# Interface mutations in a nanobody modelled against malonate decarboxylase acyl carrier protein

The target was a bacterial malonate decarboxylase acyl carrier protein, the small subunit that carries the substrate during decarboxylation.

Target sequence: METLNFKYAATKKISNRAHVGVVGSGDLEVLMEPSNDNFATVVIRTRFDGYKEIWKNILDEFFSTNAVAASFEINDFGATPGMVSMRLFQALEVSENE

The site comprised a helix near the C terminus (Met86 to Ser95), the acidic tail after it (Glu96 to Glu98), a neighbouring helix and loop (Glu61 to Val68), and a loop bearing Lys12 and Ile14. The binder was a 124-residue nanobody, numbered sequentially rather than by an antibody scheme.

Starting nanobody sequence: QVQLVESGGGLVQAGDSLRLACAASGIDFILYQMGWFRQAPGKEREYIARILPITGRAYYADSVKGRYTISRDNAKNTAYLQMNSLKPEDTANYYCAASRRLLGVTSAGDYAYWGQGTQVTVSS

Predicted structure:
Amino acid sequence: METLNFKYAATKKISNRAHVGVVGSGDLEVLMEPSNDNFATVVIRTRFDGYKEIWKNILDEFFSTNAVAASFEINDFGATPGMVSMRLFQALEVSENE
Amino acid sequence: QVQLVESGGGLVQAGDSLRLACAASGIDFILYQMGWFRQAPGKEREYIARILPITGRAYYADSVKGRYTISRDNAKNTAYLQMNSLKPEDTANYYCAASRRLLGVTSAGDYAYWGQGTQVTVSS
């Protein structure tokens, strides 16, 4: 069990919170809340140690194109990098106003 | 190499329907928002519609709302634009575009990849 923390500069605002994903093997849960500061903050609770560089690479790419001011809480149950990216995109899609 | 290839354009009569397709290659399609733009002679490129990659939620410019439907088939790496009740003022070159940006992407500058376009001509 490892807890990782990341922070990114982010000025794009979102309107709605999002809660996506499931508690289950090979998946993850993402909770995203709008933030009034100019940062994206990410807290990751993962049951596997030693993957910090992989998490950093995924998050760097995601926030390079989608730097939103929000807090992200991620509970990881063994998701692949592809699943992580998909759930982050899904959370962002849910947060966009109609 | 990323390629977007539009098809389905042509000459039609006012009131007709057309379906455009945009076949994508060289990208991980499930991570890209797809959009359609059009450009009439002497005008700037106009935003028409966009569709989110995961939820499939669609957004439309007011000028086409109710007449056009954007869709996507992620298994075929293809986006579609169904155009109904076509008018002469819909005559334009239609472009598909792709972006990894998800929020508020209604400007041409928000899209990284573009097709060559397909001509739609609507006669009165």

All structures and outcomes here were computed, not measured, so any statement about binding is a prediction. In the starting model, the nanobody's CDR2 loop lay against the C-terminal helix and tail, CDR3 reached across to the target's Lys12 and Asn66, and Leu31 of CDR1 touched the target's Phe89. Each mutant was made from the running best and compared with it.

## The CDR3 backbone and the edge of CDR2

R100T+G104K, both in CDR3, ranked far below the starting design. The nanobody's Arg100 had formed a salt bridge with the target's Glu61 and a backbone hydrogen bond to Asn66, while Gly104 had bonded through its backbone to Glu96. The mutant could not be docked with confidence. Threonine cannot replace the salt bridge, and lysine may not fit where glycine sat, but the two effects were not separated.

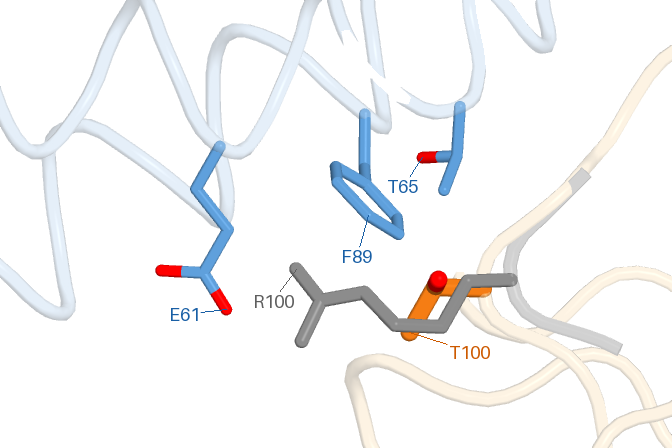
R100T near the target's Glu61, Thr65 and Phe89, with the old side chain in gray, the new one in orange and target residues in blue. These views use one predicted model apiece and draw its polar contacts as dashes; a bond that most other predictions lack is treated as absent in the text.

Y59H, in CDR2, also scored below the starting design, though less severely. Tyr59 had hydrogen-bonded to the backbone of the target's Asn97 and rested against Glu98, whereas histidine made no lasting contact. The shorter side chain probably could not reach the tail.

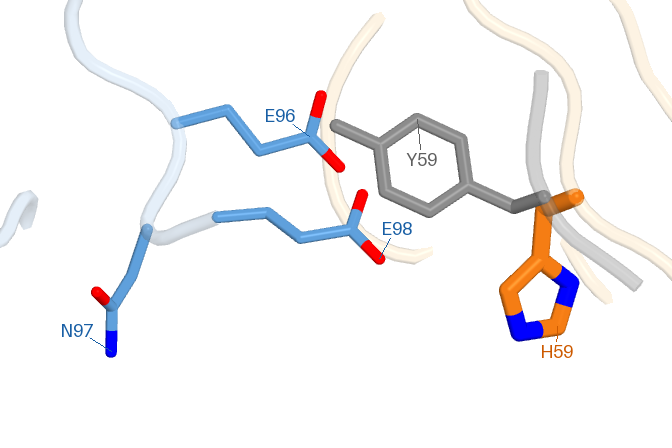
Y59H beside the target's Glu96, Asn97 and Glu98.

## The C-terminal helix and its tail

I54Y ranked far lower than the running best, which was still the starting design. Ile54 of CDR2 had nestled against the target's Phe89, Gln90 and Glu93, with its backbone bonded to Glu93. With tyrosine there, no reliable complex emerged, suggesting that a large ring was hard to accommodate so close to the helix.

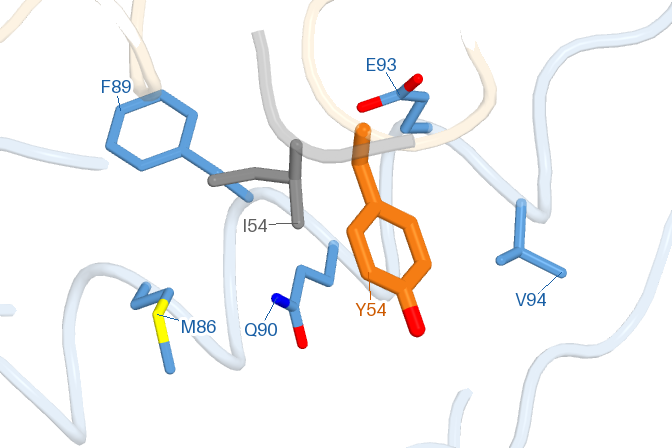
I54Y with the target's Met86, Phe89, Gln90, Glu93 and Val94.

The double mutant L52I+L102R scored far below the running best. Leu52 of CDR2 had leaned on the target's Glu93, and Leu102 of CDR3 had covered Phe89 and Leu92 while its backbone bonded to Asn66. The mutant's placement was uncertain. Arginine would bring a charge onto that hydrophobic patch, a plausible cost, although the altered branching at position 52 may also have mattered.

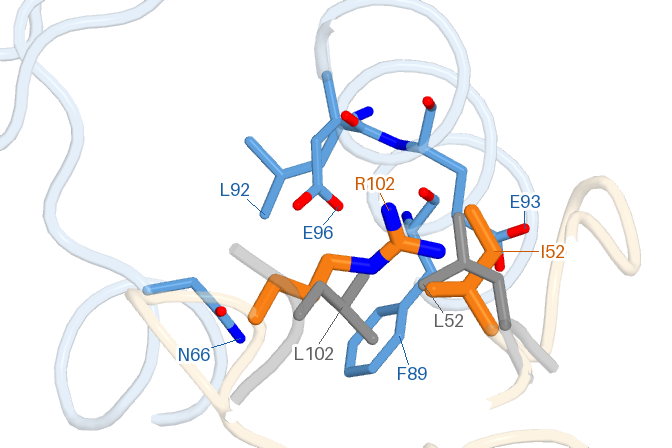
L52I+L102R, laid onto the earlier design's pose, with the target's Asn66, Phe89, Leu92, Glu93 and Glu96.

T55Q, in CDR2, ranked far lower. Thr55 had packed against the target's Glu93 and hydrogen-bonded to it through both side chain and backbone. The glutamine mutant had no dependable binding mode. Glutamine can also donate hydrogen bonds, but its amide lies farther from the backbone and probably could not reproduce this close arrangement.

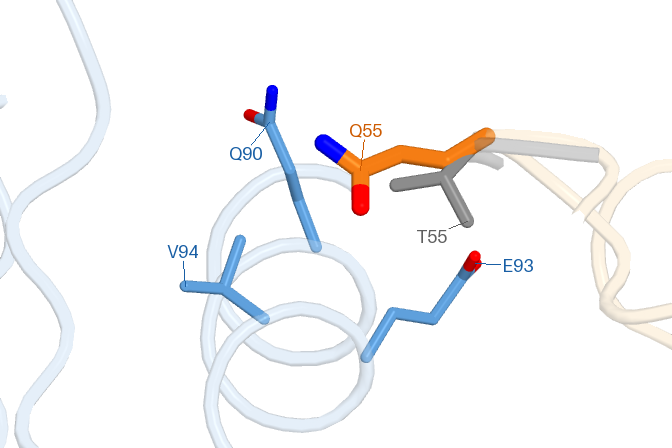
T55Q next to the target's Gln90, Glu93 and Val94.

With R57L, the design again scored far below the running best. Arg57 of CDR2 had hydrogen-bonded to the backbone of the target's Glu93 and Glu96 and lain against Glu98. The model could not settle the mutant on the target. Leucine has neither side-chain donors nor a positive charge, both of which likely suit this acidic helix end.

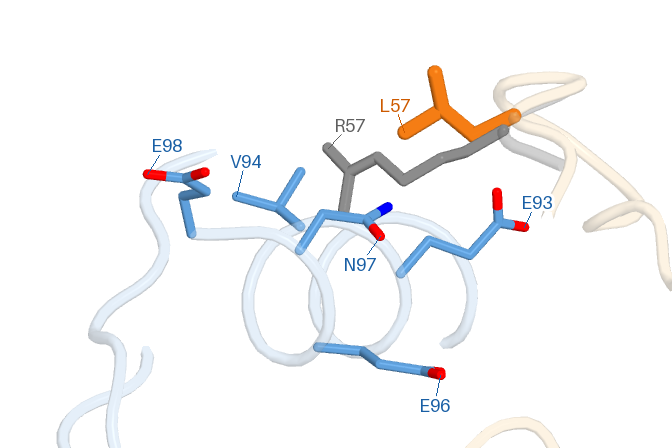
R57L with the target's Glu93, Val94, Glu96, Asn97 and Glu98.

R50Y+L52K, both in CDR2, ranked far lower. Arg50 had formed a salt bridge with the target's Glu96, and Leu52 had contacted Glu93. No trustworthy pose was found. The pair moved a positive charge from position 50 to 52, so merely keeping the loop's net charge was not enough, though neither mutation was tested alone.

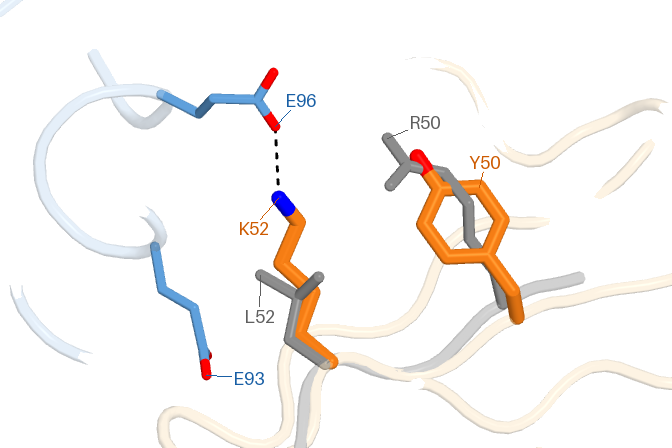
R50Y+L52K facing the target's Glu93 and Glu96.

I54M+R57S likewise scored far below the running best. It replaced both the isoleucine against the target's helix and the arginine bonded to the helix end, and the resulting complex was too uncertain to interpret. Methionine is longer and more flexible than isoleucine, while serine is short and uncharged, so either could have loosened CDR2.

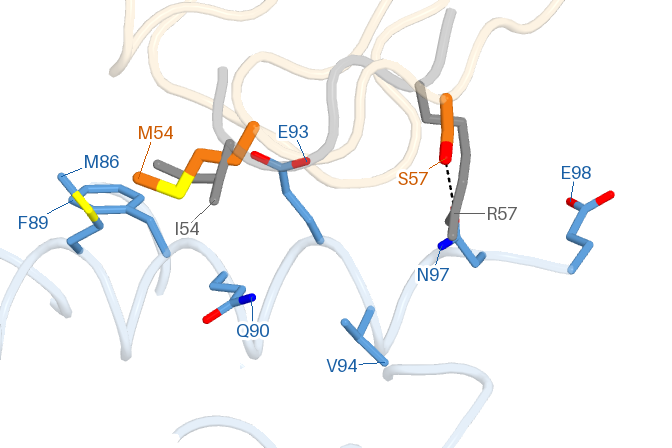
I54M+R57S with the target's Met86, Phe89, Gln90, Glu93, Val94, Asn97 and Glu98.

I54V+S99T ranked higher than the starting design and became the running best. Val54 kept the contacts with the target's Gln90 and Glu93, including the backbone hydrogen bond, and touched Met86 in place of Phe89. Position 99, in CDR3, made no persistent target contact as either serine or threonine. A smaller branched side chain may have seated CDR2 better, but an indirect effect of Thr99 on CDR3 was also possible.

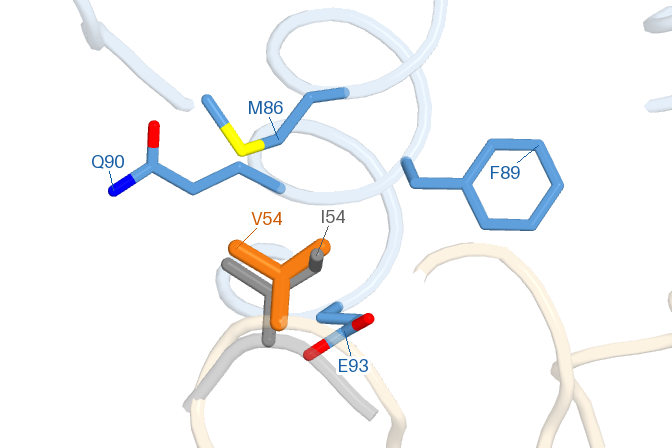
I54V against the target's Met86, Phe89, Gln90 and Glu93.

R57S, made alone on this new background, scored below the running best. Arg57 had bonded to the backbone of the target's Glu96 and touched Glu98, while serine held no regular contact. Elsewhere, the nanobody's Leu31 lost the target's Ser85, and Arg100 lost Thr65. As with leucine, the result suggested that the tail called for a long, positively charged partner.

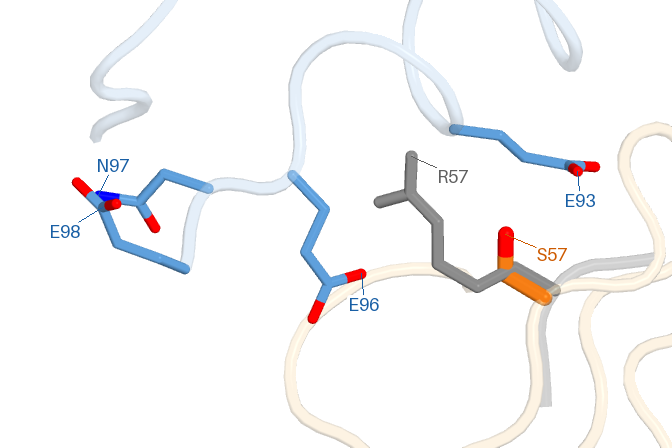
R57S near the target's Glu93, Glu96, Asn97 and Glu98.

P53L+V54H, in CDR2, ranked far lower. Pro53 had rested on the target's Glu93, with Val54 beside it against Met86, Gln90 and Glu93. The mutant could not be positioned reliably. Removing proline may have relaxed the loop, and histidine may have crowded the helix, but their shares were unknown.

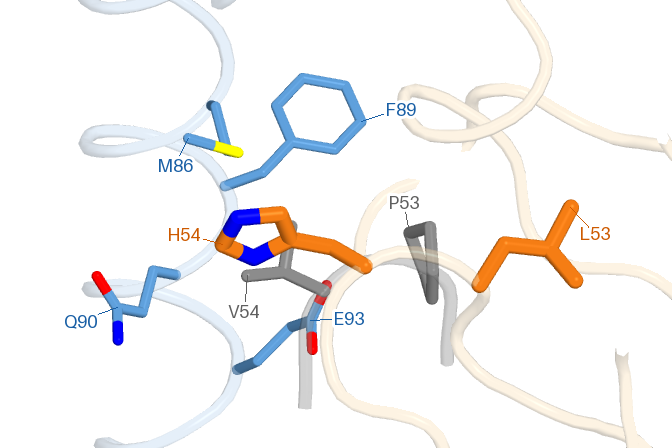
P53L+V54H, laid onto the earlier design's pose, with the target's Met86, Phe89, Gln90 and Glu93.

L52Y scored above the running best and was carried forward. Tyrosine lay against the target's Glu93, as leucine had. New contacts appeared in CDR3, where Arg101 met the target's Thr65 and Leu102 met Glu93. The broader ring may have filled the space beside the glutamate better and helped to settle the neighbouring loop.

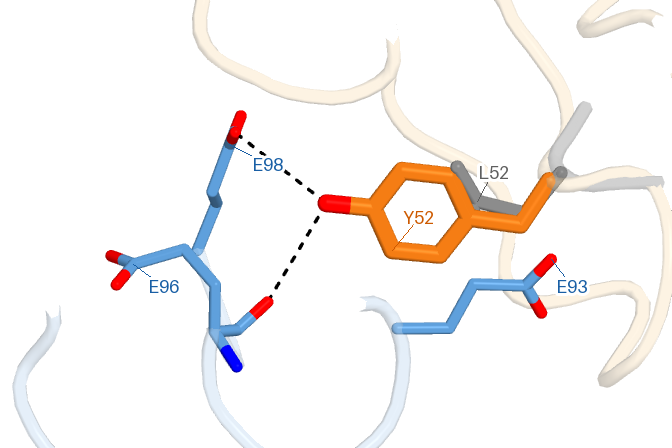
L52Y with the target's Glu93, Glu96 and Glu98.

## The Lys12 loop and the rim of the site

L103N, in CDR3, ranked far below the running best. Leu103 had packed against the target's Lys12, Leu92 and Glu96 and made a backbone hydrogen bond to Lys12. Asparagine still touched Lys12 and Glu96 but lost Leu92 and the hydrogen bond, and the nanobody's Arg100 and Arg101 both lost Thr65. Because the two side chains are similar in size, hydrophobic character was probably what anchored this part of CDR3.

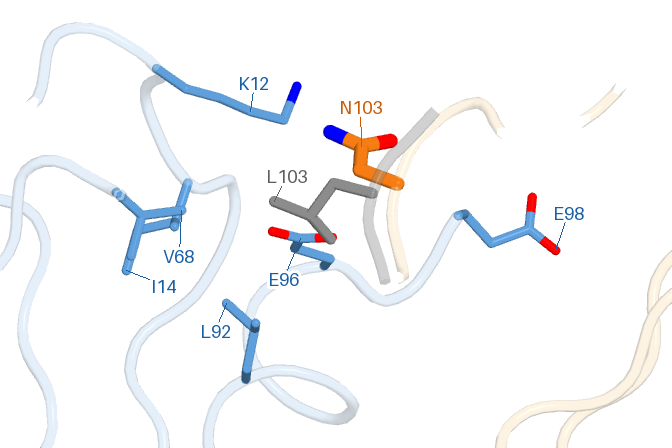
L103N among the target's Lys12, Ile14, Val68, Leu92, Glu96 and Glu98.

R57K scored about level with the running best and was not kept. In this background, Arg57 had packed against and hydrogen-bonded to the target's Asn97, which lysine only grazed. Since lysine was tolerated where leucine and serine were not, length and positive charge seemed more important than any particular hydrogen bond.

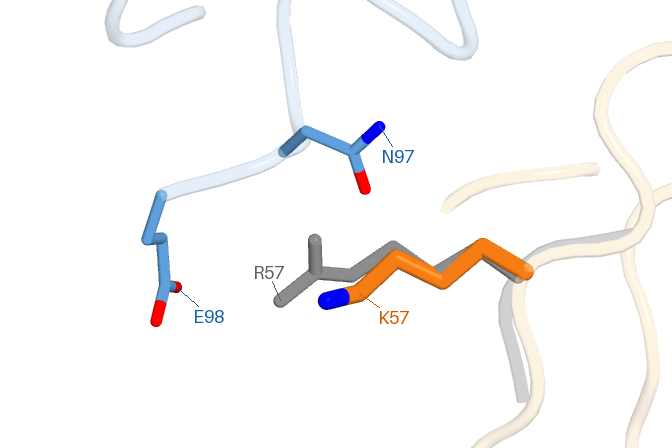
R57K beside the target's Asn97 and Glu98.

Y111W, in CDR3, left the ranking essentially unchanged and was not adopted. Neither aromatic residue had a sustained contact with the target. The nanobody's Arg57 and Tyr59 gained hydrogen bonds to the backbone of the target's Glu96 and Asn97, respectively, while Leu102 lost Glu93. These shifts brought no clear net benefit.

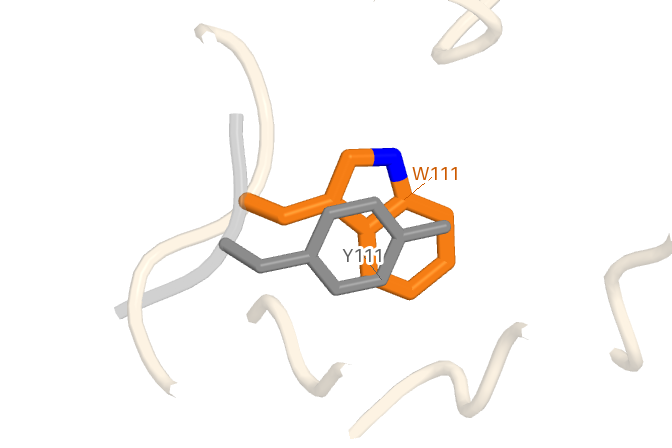
Y111W, with no target residue close enough to be drawn.

R101K ranked on a par with the running best, so arginine was retained. Both side chains rested on the target's Thr65. Their long aliphatic stems probably served equally well, with no evident need for arginine's guanidinium group.

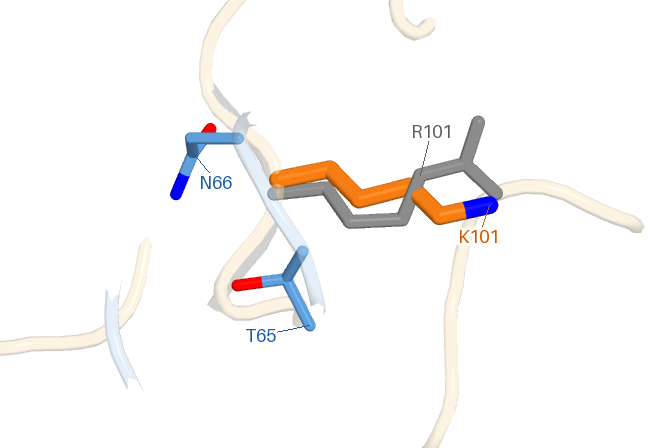
R101K near the target's Thr65 and Asn66.

## The CDR2 turn and CDR1

P53R+V54N scored far below the running best. Pro53 and Val54 had fitted against the target's helix around Glu93, and without them no convincing pose was obtained. Placing arginine near a glutamate evidently did not suffice. The loss of proline's rigidity, of valine's nonpolar surface, or of both could have been responsible.

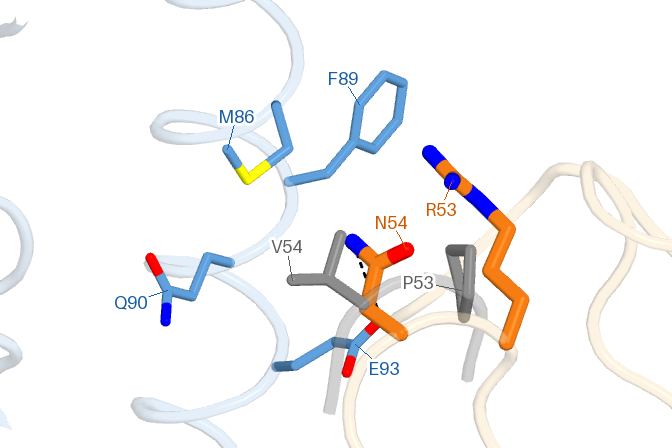
P53R+V54N with the target's Met86, Phe89, Gln90 and Glu93.

Q33T, in CDR1, ranked higher and became the running best. Neither glutamine nor threonine engaged the target directly. The nanobody's Arg57 gained packing against the target's Val94, a hydrogen bond to the Glu96 backbone and a salt bridge with Glu98. Meanwhile, Leu31 no longer packed against Ser85, nor Arg100 against Glu61 and Thr65. The smaller residue may have let the loops shift toward the tail, but the contacts did not establish a cause.

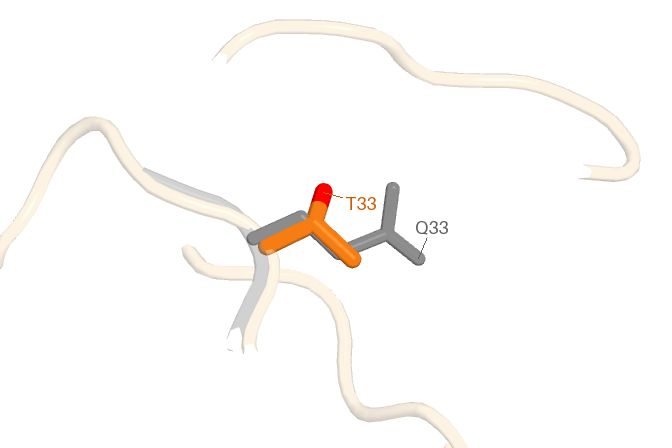
Q33T, with no target residue near enough to be shown.

## The final complex

The best design overall carried Q33T+L52Y+I54V+S99T. It ranked far above the starting design, and its interface was predicted with confidence. In this model, Tyr52 also packed against and hydrogen-bonded to the target's Glu96.

Final nanobody sequence: QVQLVESGGGLVQAGDSLRLACAASGIDFILYTMGWFRQAPGKEREYIARIYPVTGRAYYADSVKGRYTISRDNAKNTAYLQMNSLKPEDTANYYCAATRRLLGVTSAGDYAYWGQGTQVTVSS

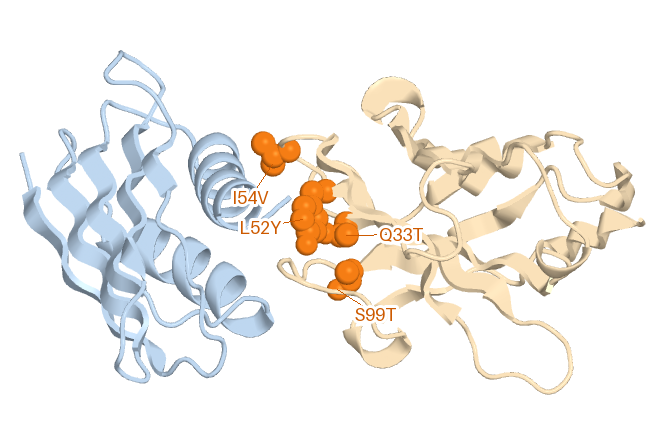
The whole final complex, with the target in pale blue, the nanobody in pale orange and side chains that differ from the start as orange spheres.

## What the target wants from a binder

The predictions favored a close fit of CDR2 around the target's Glu93. This combined tyrosine at nanobody position 52, proline at 53, a compact branched hydrophobic residue at 54 and threonine at 55. Proline was only replaced alongside another mutation, and valine was only introduced with Thr99, so their individual values remained uncertain.

At the target's acidic tail, the models preferred long side chains able to donate hydrogen bonds: arginine or lysine at position 57 and tyrosine at 59. Arg50 supplied a salt bridge to Glu96.

In CDR3, the favored arrangement placed leucines at 102 and 103 over the target's Phe89 and Leu92, with the evidence clearest for 103. Backbone hydrogen bonds to Lys12, Asn66 and Glu96, and the salt bridge from Arg100 to Glu61, completed this side. Positions 101 and 111 tolerated conservative changes, and threonine was preferred to glutamine at 33 despite making no direct contact.

The predictions argued against a bulky ring at position 54, a longer side chain at 55, an uncharged one at 57, a shorter one at 59 and a polar one at 103. They also advised caution in replacing Arg50, Pro53, Arg100, Leu102 or Gly104, since every paired mutation that did so ranked far lower.